Mutating a minibinder against a RidA family protein

The target is a RidA family protein from Alphaproteobacteria.

Target sequence: MMSWKFALIGAALLCATALPAAAQRVVPPGQTIFFFSGTTADPLNPAIPAGSPGRMGDTVQQTDSALNKLQGMLAAKGLGFGDVVKATVFLVADPAKGGQMDFAGLNGEWAKRFGTTDQPNRPSRSAFQITQLPLPGALVEVELIAAKQMP

Starting binder: SEERERVILEKLAELADRLRARGLRVRVVPDPDPQTSPYLDAPPDEGVTDEAVAAAIEAFGRRYAPAIAEFLARGAVKVIIEFGRYRVEVTRP

The predicted pose of the binder on its target:
Amino acid sequence: MMSWKFALIGAALLCATALPAAAQRVVPPGQTIFFFSGTTADPLNPAIPAGSPGRMGDTVQQTDSALNKLQGMLAAKGLGFGDVVKATVFLVADPAKGGQMDFAGLNGEWAKRFGTTDQPNRPSRSAFQITQLPLPGALVEVELIAAKQMP
Amino acid sequence: SEERERVILEKLAELADRLRARGLRVRVVPDPDPQTSPYLDAPPDEGVTDEAVAAAIEAFGRRYAPAIAEFLARGAVKVIIEFGRYRVEVTRP
């Protein structure tokens, strides 16, 4: 009889607090802090049944989708990527990458939104490999913290 | 679903209690500009169970309750946690 251990969801390690503060945006007093709960991609191929290979896409495709959704969620609150002060990213092993998290794929899409000429802000970021996300086939979950002075 | 929404609100109430135990003032309210969470609002046939949703909210609380308190201690006037159609508003007492 095989025994299964439940998969831990969320990062098992909080060493992200040790990241260099040089890239972290300073949050002045008097601001409102927004936490956006974790965001995963929309299905790349929604006609493919939930849980089946190919529905969600690879890490690059899922990162692109998740960041586009977060941009809309930020905008709905009067915020943009320039207001982000901290990000946490959970990565699941990508079958297309030999069972390793695709950190380069994440970073490629990230660099399109953060640290660009038009949006030079680069928030502090922690990225963790985890065993599984709750949405079947999800390889990327992004949580953002933003700060802005509200009227 | 009605059952999924009950699970979300129950776990958000538990998150609120965790934050109140840290001495914070907390409100759980409908978001005035609601958004869809990809797995918090996913129907059951997408493979996201009520148990997974509950676990995700609980893990969020364990991960971020100290940081929320720290933001408020360092001068933030409010922390807002966006959970799709709900938000959790946190302030100093």

All structures and binding outcomes here are computed predictions, not measurements.

Q: Is Y64F worth making in the starting binder?

A: Probably, yes. A gain in binding is predicted. Tyr64, in the binder's second helix, packs against target Phe35 and Glu143 and hydrogen-bonds to Thr88 and Glu143. Phenylalanine keeps only the Phe35 contact, and binder Phe71 loses touch with target Ile145. Lost contacts hardly explain a gain, but the hydroxyl's bonds may not repay the cost of taking it out of water. This mutant becomes the incumbent, the design on which further mutations are made.

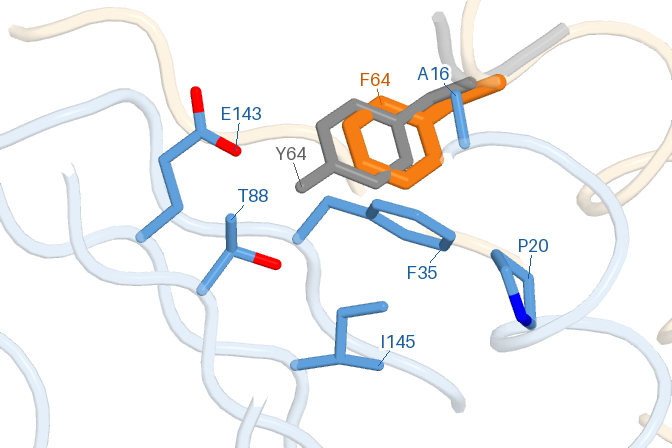
Y64F near target Phe35, Thr88 and Glu143, with the old side chain gray, the new one orange and target residues blue. In every panel, a dashed line is a polar contact in that particular model; the description keeps to bonds found in a majority of the models.

Q: In terms of binding, is F60V an improvement or a regression from the incumbent?

A: A predicted regression. Phe60, in the same helix, also rests on target Phe35, whereas valine finds no lasting partner. Binder Phe71 regains target Ile145, but that apparently cannot make up for a side chain too short to reach the aromatic ring. Phe60 stays.

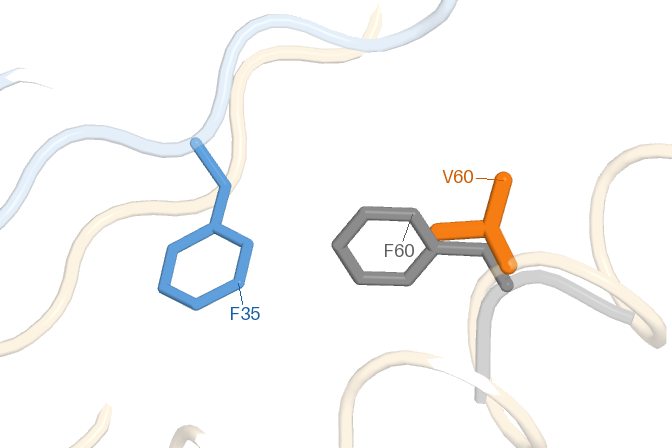
F60V beside target Phe35.

Q: Does the A67F mutant gain or lose affinity for the target?

A: It loses a great deal of predicted affinity. The binder's helical Ala67 lies against target Pro20, and phenylalanine meets Leu19 instead. Swapping one nonpolar contact for another does not account for so large a drop, though there may be too little room for a ring. Alanine is kept.

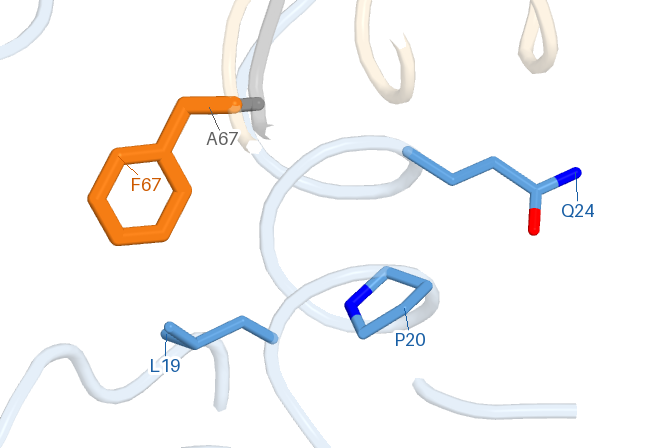
A67F with target Leu19, Pro20 and Gln24.

Q: Does I81Y compromise recognition of the target?

A: No, predicted recognition improves. Ile81 sits in the binder's second strand, which pairs with a target strand, and packs on target Phe35. Tyrosine keeps that contact and extends to Ser37. A ring tipped with a hydroxyl may suit this mix of aromatic and polar neighbours. The incumbent now carries Y64F and I81Y.

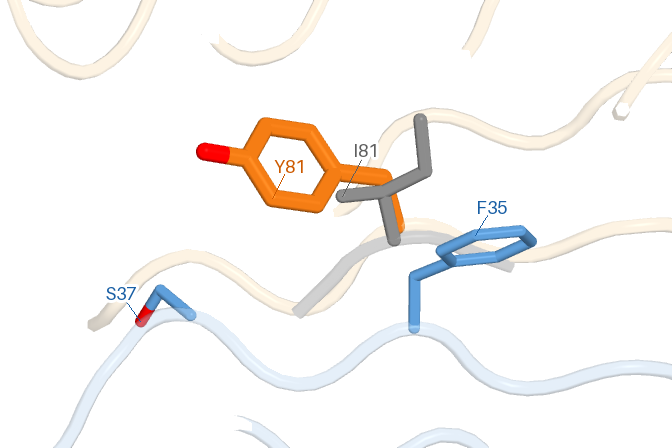
I81Y alongside target Phe35 and Ser37.

Q: Would R63G be worth making?

A: Probably not; binding is predicted to fall. Arg63, on the binder's second helix, forms a salt bridge with target Glu143, while glycine holds no stable contact. The binder also shifts, its Phe64 meeting target Pro20 and its Ile68 leaving Phe35. Removing a long, positive side chain near an acidic residue may unsettle the helix's placement. Arginine stays.

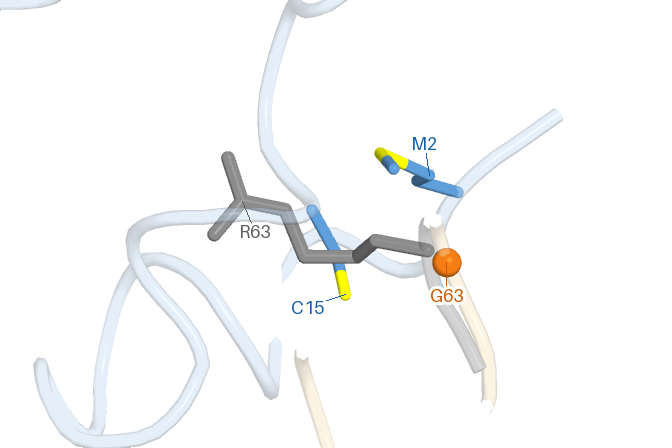
R63G with target Met2 and Cys15, the old binder overlaid on the new pose.

Q: For binding, is V79M a step forward or back?

A: A large step back, by prediction. Val79, in the pairing strand, packs on target Ile33 and Phe35, and so does methionine. The helix contacts rearrange, however: binder Arg63, Ala67 and Phe71 pick up target Phe90, Phe35 and Val85 respectively, while Ile68 loses Phe35. The longer side chain may disturb a snug fit, and valine's branched shape generally suits strands better. Val79 is retained.

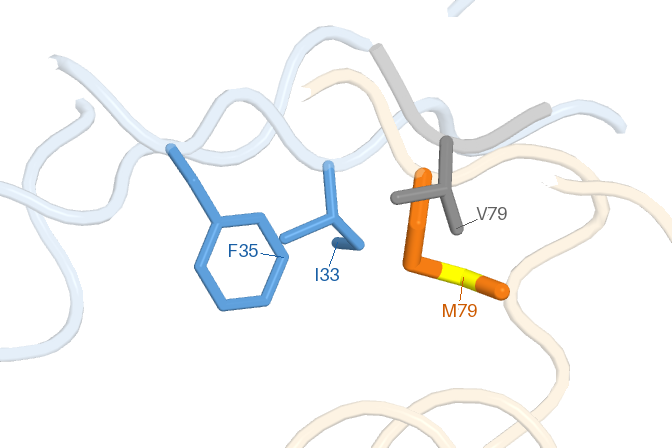
V79M against target Ile33 and Phe35.

Q: Does D31N gain or lose affinity?

A: Neither; predicted affinity is about the same. Asp31, in a binder loop, makes a salt bridge with target Lys77, and asparagine substitutes a hydrogen bond. Binder Asp33 meanwhile trades its backbone hydrogen bond to that lysine for a salt bridge and touches target Ala76. Lys77 remains well partnered, which plausibly explains the tie. The incumbent keeps Asp31.

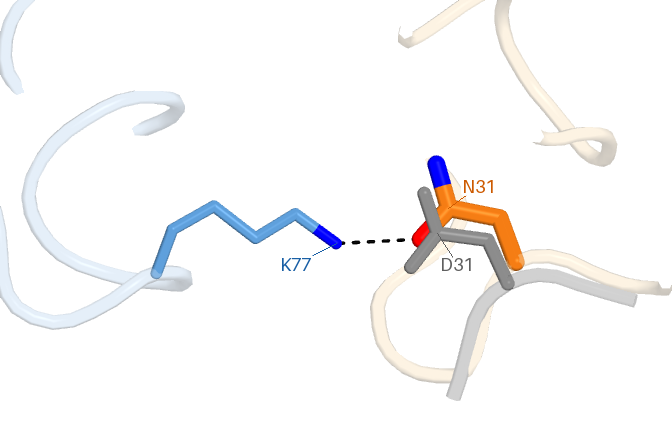
D31N next to target Lys77.

Q: Does Y81F compromise recognition?

A: Yes, predicted recognition suffers badly. At this binder strand position, phenylalanine packs on target Phe35 and Ser37 just as tyrosine does. The missing hydroxyl is the only chemical difference, yet it makes no evident hydrogen bond to the target, so the contacts leave the loss unexplained. A ring alone is apparently not enough, and Tyr81 stays.

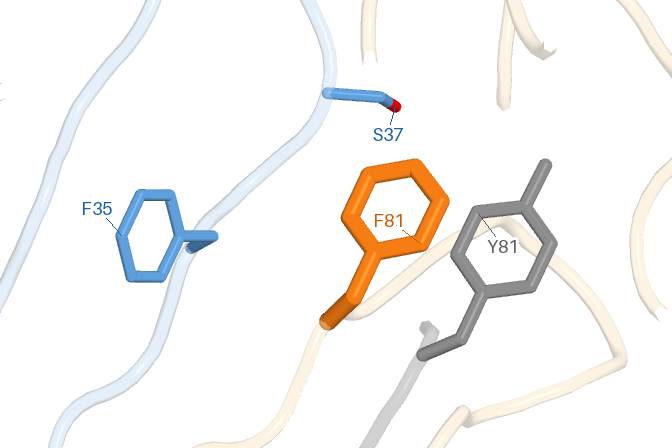
Y81F with target Phe35 and Ser37.

Q: What about R63K: is it worth it?

A: Not for binding; no real change is expected. Binder Arg63's salt bridge to target Glu143 gives way to a lysine that only grazes the glutamate. Set beside the glycine result, this suggests that a long, positive, helix-friendly residue is enough, even without a firm salt bridge. Arg63 remains.

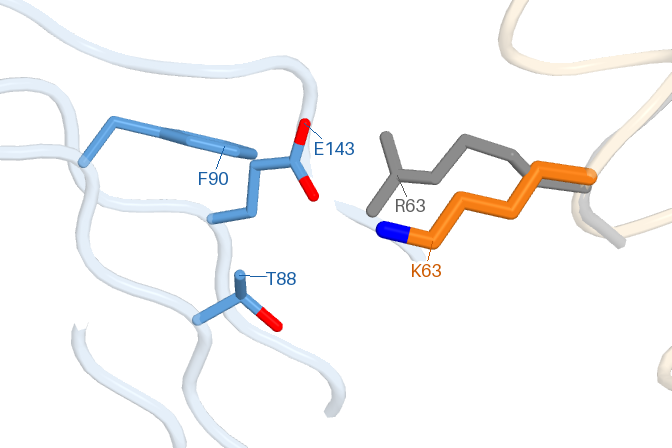
R63K near target Thr88, Phe90 and Glu143.

Q: Is D31T an improvement or a regression in binding?

A: A regression, as modelled. Threonine in this binder loop scarcely reaches target Lys77, with which aspartate forms a salt bridge. Binder Glu82 also loses its packing on target Phe36 and its backbone pairing with Ser37. Since asparagine is tolerated, what seems to matter is a polar group that reaches the lysine, charged or not. Asp31 stays.

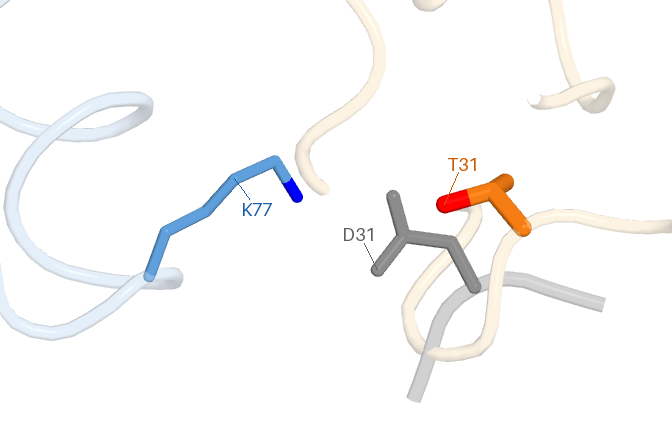
D31T and target Lys77.

Q: Does the E82L mutant gain or lose affinity?

A: It gains predicted affinity. Glu82, in the binder's pairing strand, bonds through its backbone to target Phe35 and Ser37, packs on Phe36 and Lys77, and forms a salt bridge with that lysine. Leucine gives up the salt bridge, keeps the rest and adds a backbone hydrogen bond to Ser37, while binder Tyr39 picks up target Thr40. A nonpolar side chain probably fits better against the Phe36 ring and the lysine's hydrocarbon stem. E82L joins Y64F and I81Y in the incumbent.

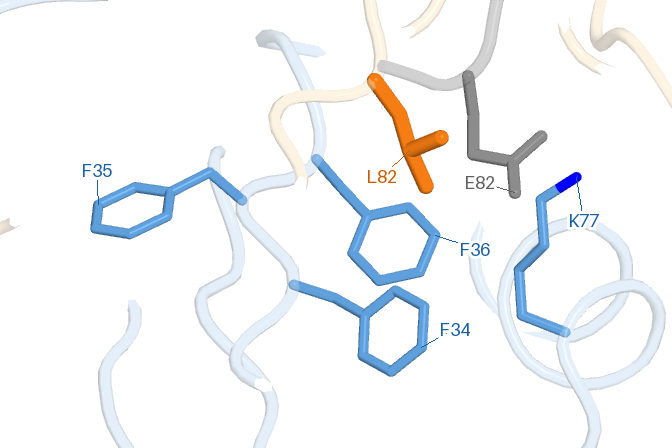
E82L among target Phe34, Phe35, Phe36 and Lys77.

Q: Does F60I compromise recognition?

A: Yes, recognition is predicted to weaken. Isoleucine in the binder helix loses phenylalanine's hold on target Phe35 and only brushes Glu143. Binder Ala67 and Phe71 gain target Phe35 and Ile145 respectively, while Ala52 loses Pro134. As with valine, a branched aliphatic residue seems to lack the ring's reach. Phe60 is kept.

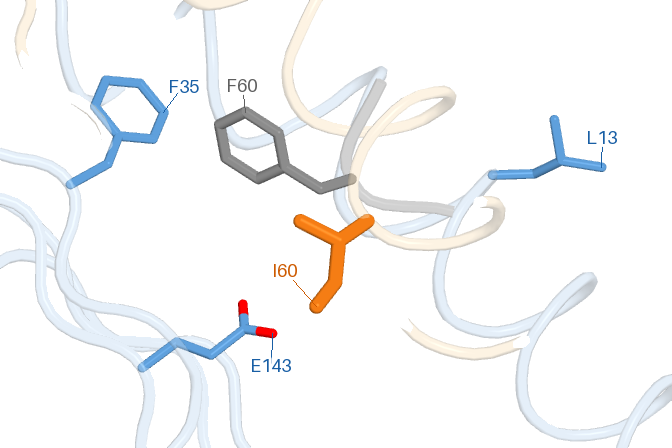
F60I with target Leu13, Phe35 and Glu143.

Q: Is A59G worth adopting?

A: Not for binding, which is expected to stay level. The binder's helical Ala59 makes only glancing contact with target Leu13, and glycine makes none that persists. Binder Asp33 gains target Ala76 and Gln35 hydrogen-bonds to Ser37, while Tyr39 stops packing on Thr40 and Glu141. The methyl group appears to contribute little. The incumbent is unchanged.

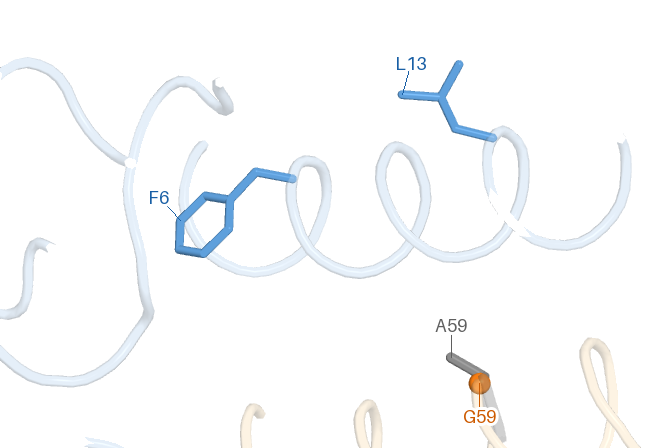
A59G near target Phe6 and Leu13.

Q: In binding terms, does A76H improve on the incumbent or fall behind it?

A: Neither; it is predicted to perform on par. Ala76, in the loop before the binder's pairing strand, touches target Ile33. Histidine adds Pro29 and Gln31, including a hydrogen bond to the Gln31 backbone. Elsewhere, binder Asp33 gains target Ala76 and Tyr39 loses Thr40. The new contacts may only offset the cost of ordering a larger polar side chain. Alanine stays.

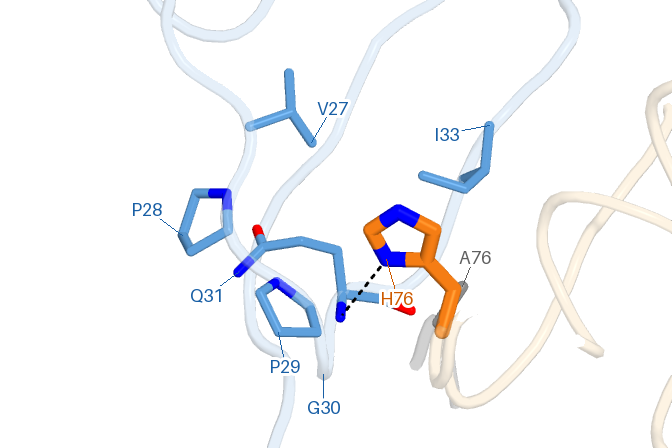
A76H beside target Pro29, Gln31 and Ile33.

Q: Does I80E gain or lose affinity?

A: Neither; computed affinity hardly moves. Binder Ile80 packs on target Thr32 and Phe34 and pairs through its backbone with Ile33 and Phe35. Glutamate keeps all but Thr32, which binder Lys78 takes over. Binder Glu46 gains target Ala50, and Asp33 gains Ala76 but loses its backbone bond to Lys77. This strand position seems to contribute mainly through its backbone. Ile80 is retained.

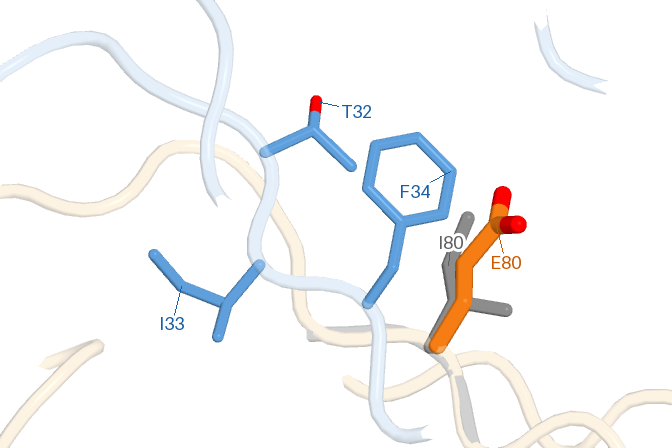
I80E along target Thr32, Ile33 and Phe34.

Q: Does A76I compromise recognition?

A: No, predicted recognition is essentially unaffected. Isoleucine in this binder loop keeps alanine's contact with target Ile33 and adds Leu14 and Gln31. The pose shifts: binder Val48, Phe64 and Phe71 gain target Pro134, Ile145 and Gly10 respectively, but Tyr39 stops packing on Pro134 and Glu141, and Val79 leaves Ile33. Gains and losses presumably cancel, so Ala76 remains.

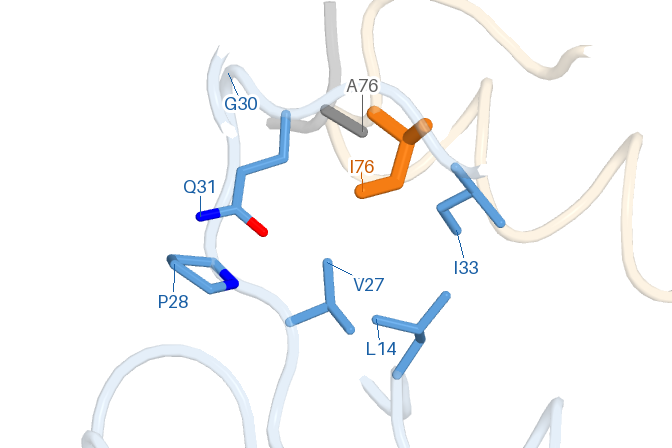
A76I with target Leu14, Gln31 and Ile33.

Q: Would G75Y be worth it?

A: Probably not; binding is predicted to fall sharply. Gly75, in the same binder loop, makes a backbone hydrogen bond with target Gly30. Tyrosine loses it and packs on Gln24 as the pose shifts. Binder Phe71 exchanges target Phe35 for Leu13, Ala76 leaves Ile33, and Val77 moves from Gly30 to Gln31, with which Lys78 now pairs. Glycine likely permits a turn that aligns the strands. It stays.

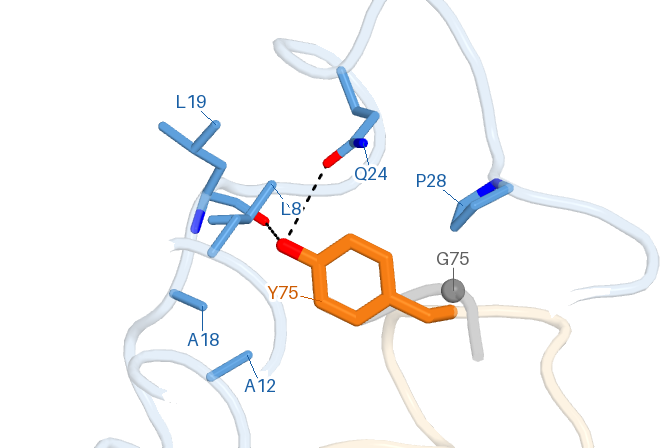
G75Y with target Leu19, Gln24 and Pro28, the old binder overlaid on the new pose.

Q: Is P38W an improvement or a regression for binding?

A: Neither; it is predicted to match the incumbent. Pro38, in a binder loop, only skims target Thr40 and Lys69, and tryptophan just skims Lys69. The large ring apparently finds no pocket at this edge of the interface. Proline is kept.

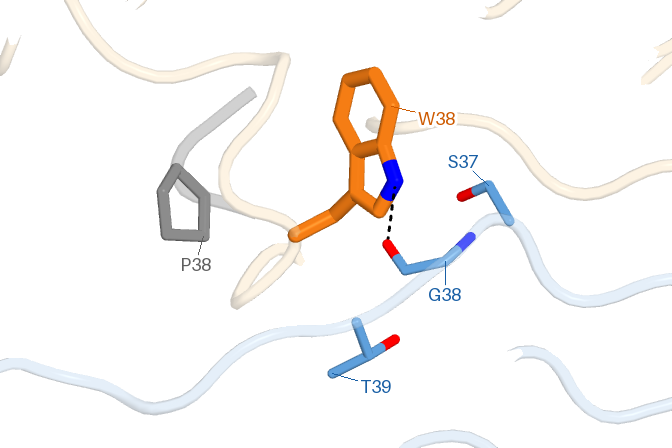
P38W near target Ser37, Gly38 and Thr39, the old binder overlaid on the new pose.

Q: Which design is best overall?

A: The one combining Y64F, I81Y and E82L. It is predicted to bind far better than the starting binder, and its interface is modelled with confidence.

Final sequence: SEERERVILEKLAELADRLRARGLRVRVVPDPDPQTSPYLDAPPDEGVTDEAVAAAIEAFGRRFAPAIAEFLARGAVKVIYLFGRYRVEVTRP

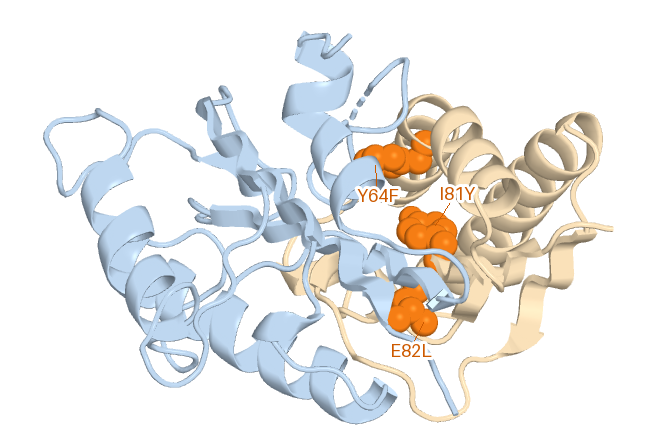
The final complex, with the target pale blue, the binder pale orange and the side chains that differ from the start as orange spheres.

Q: What does this target want from a binder?

A: The predictions favor a strand paired with the target backbone from Gln31 to Ser37, entered through binder Gly75, together with a nonpolar cluster around target Phe35. Binder Phe60, Phe64, Ile68, Phe71, Val79 and Tyr81 make up that cluster. The preferred side chains are phenylalanine at 60 and 64, compact valine at 79 and specifically tyrosine at 81, with leucine at 82 against target Phe36.

Around this core, they favor aspartate or asparagine at binder position 31 for target Lys77, and arginine or lysine at 63 near target Glu143. Binder positions 38, 59, 76 and 80 tolerate the substitutions tried, with no predicted benefit.

The changes to avoid are shortening binder Phe60, stripping the side chain from Arg63 and putting threonine at 31. The largest predicted losses come from enlarging Ala67, Gly75 or Val79, and from removing the hydroxyl of Tyr81.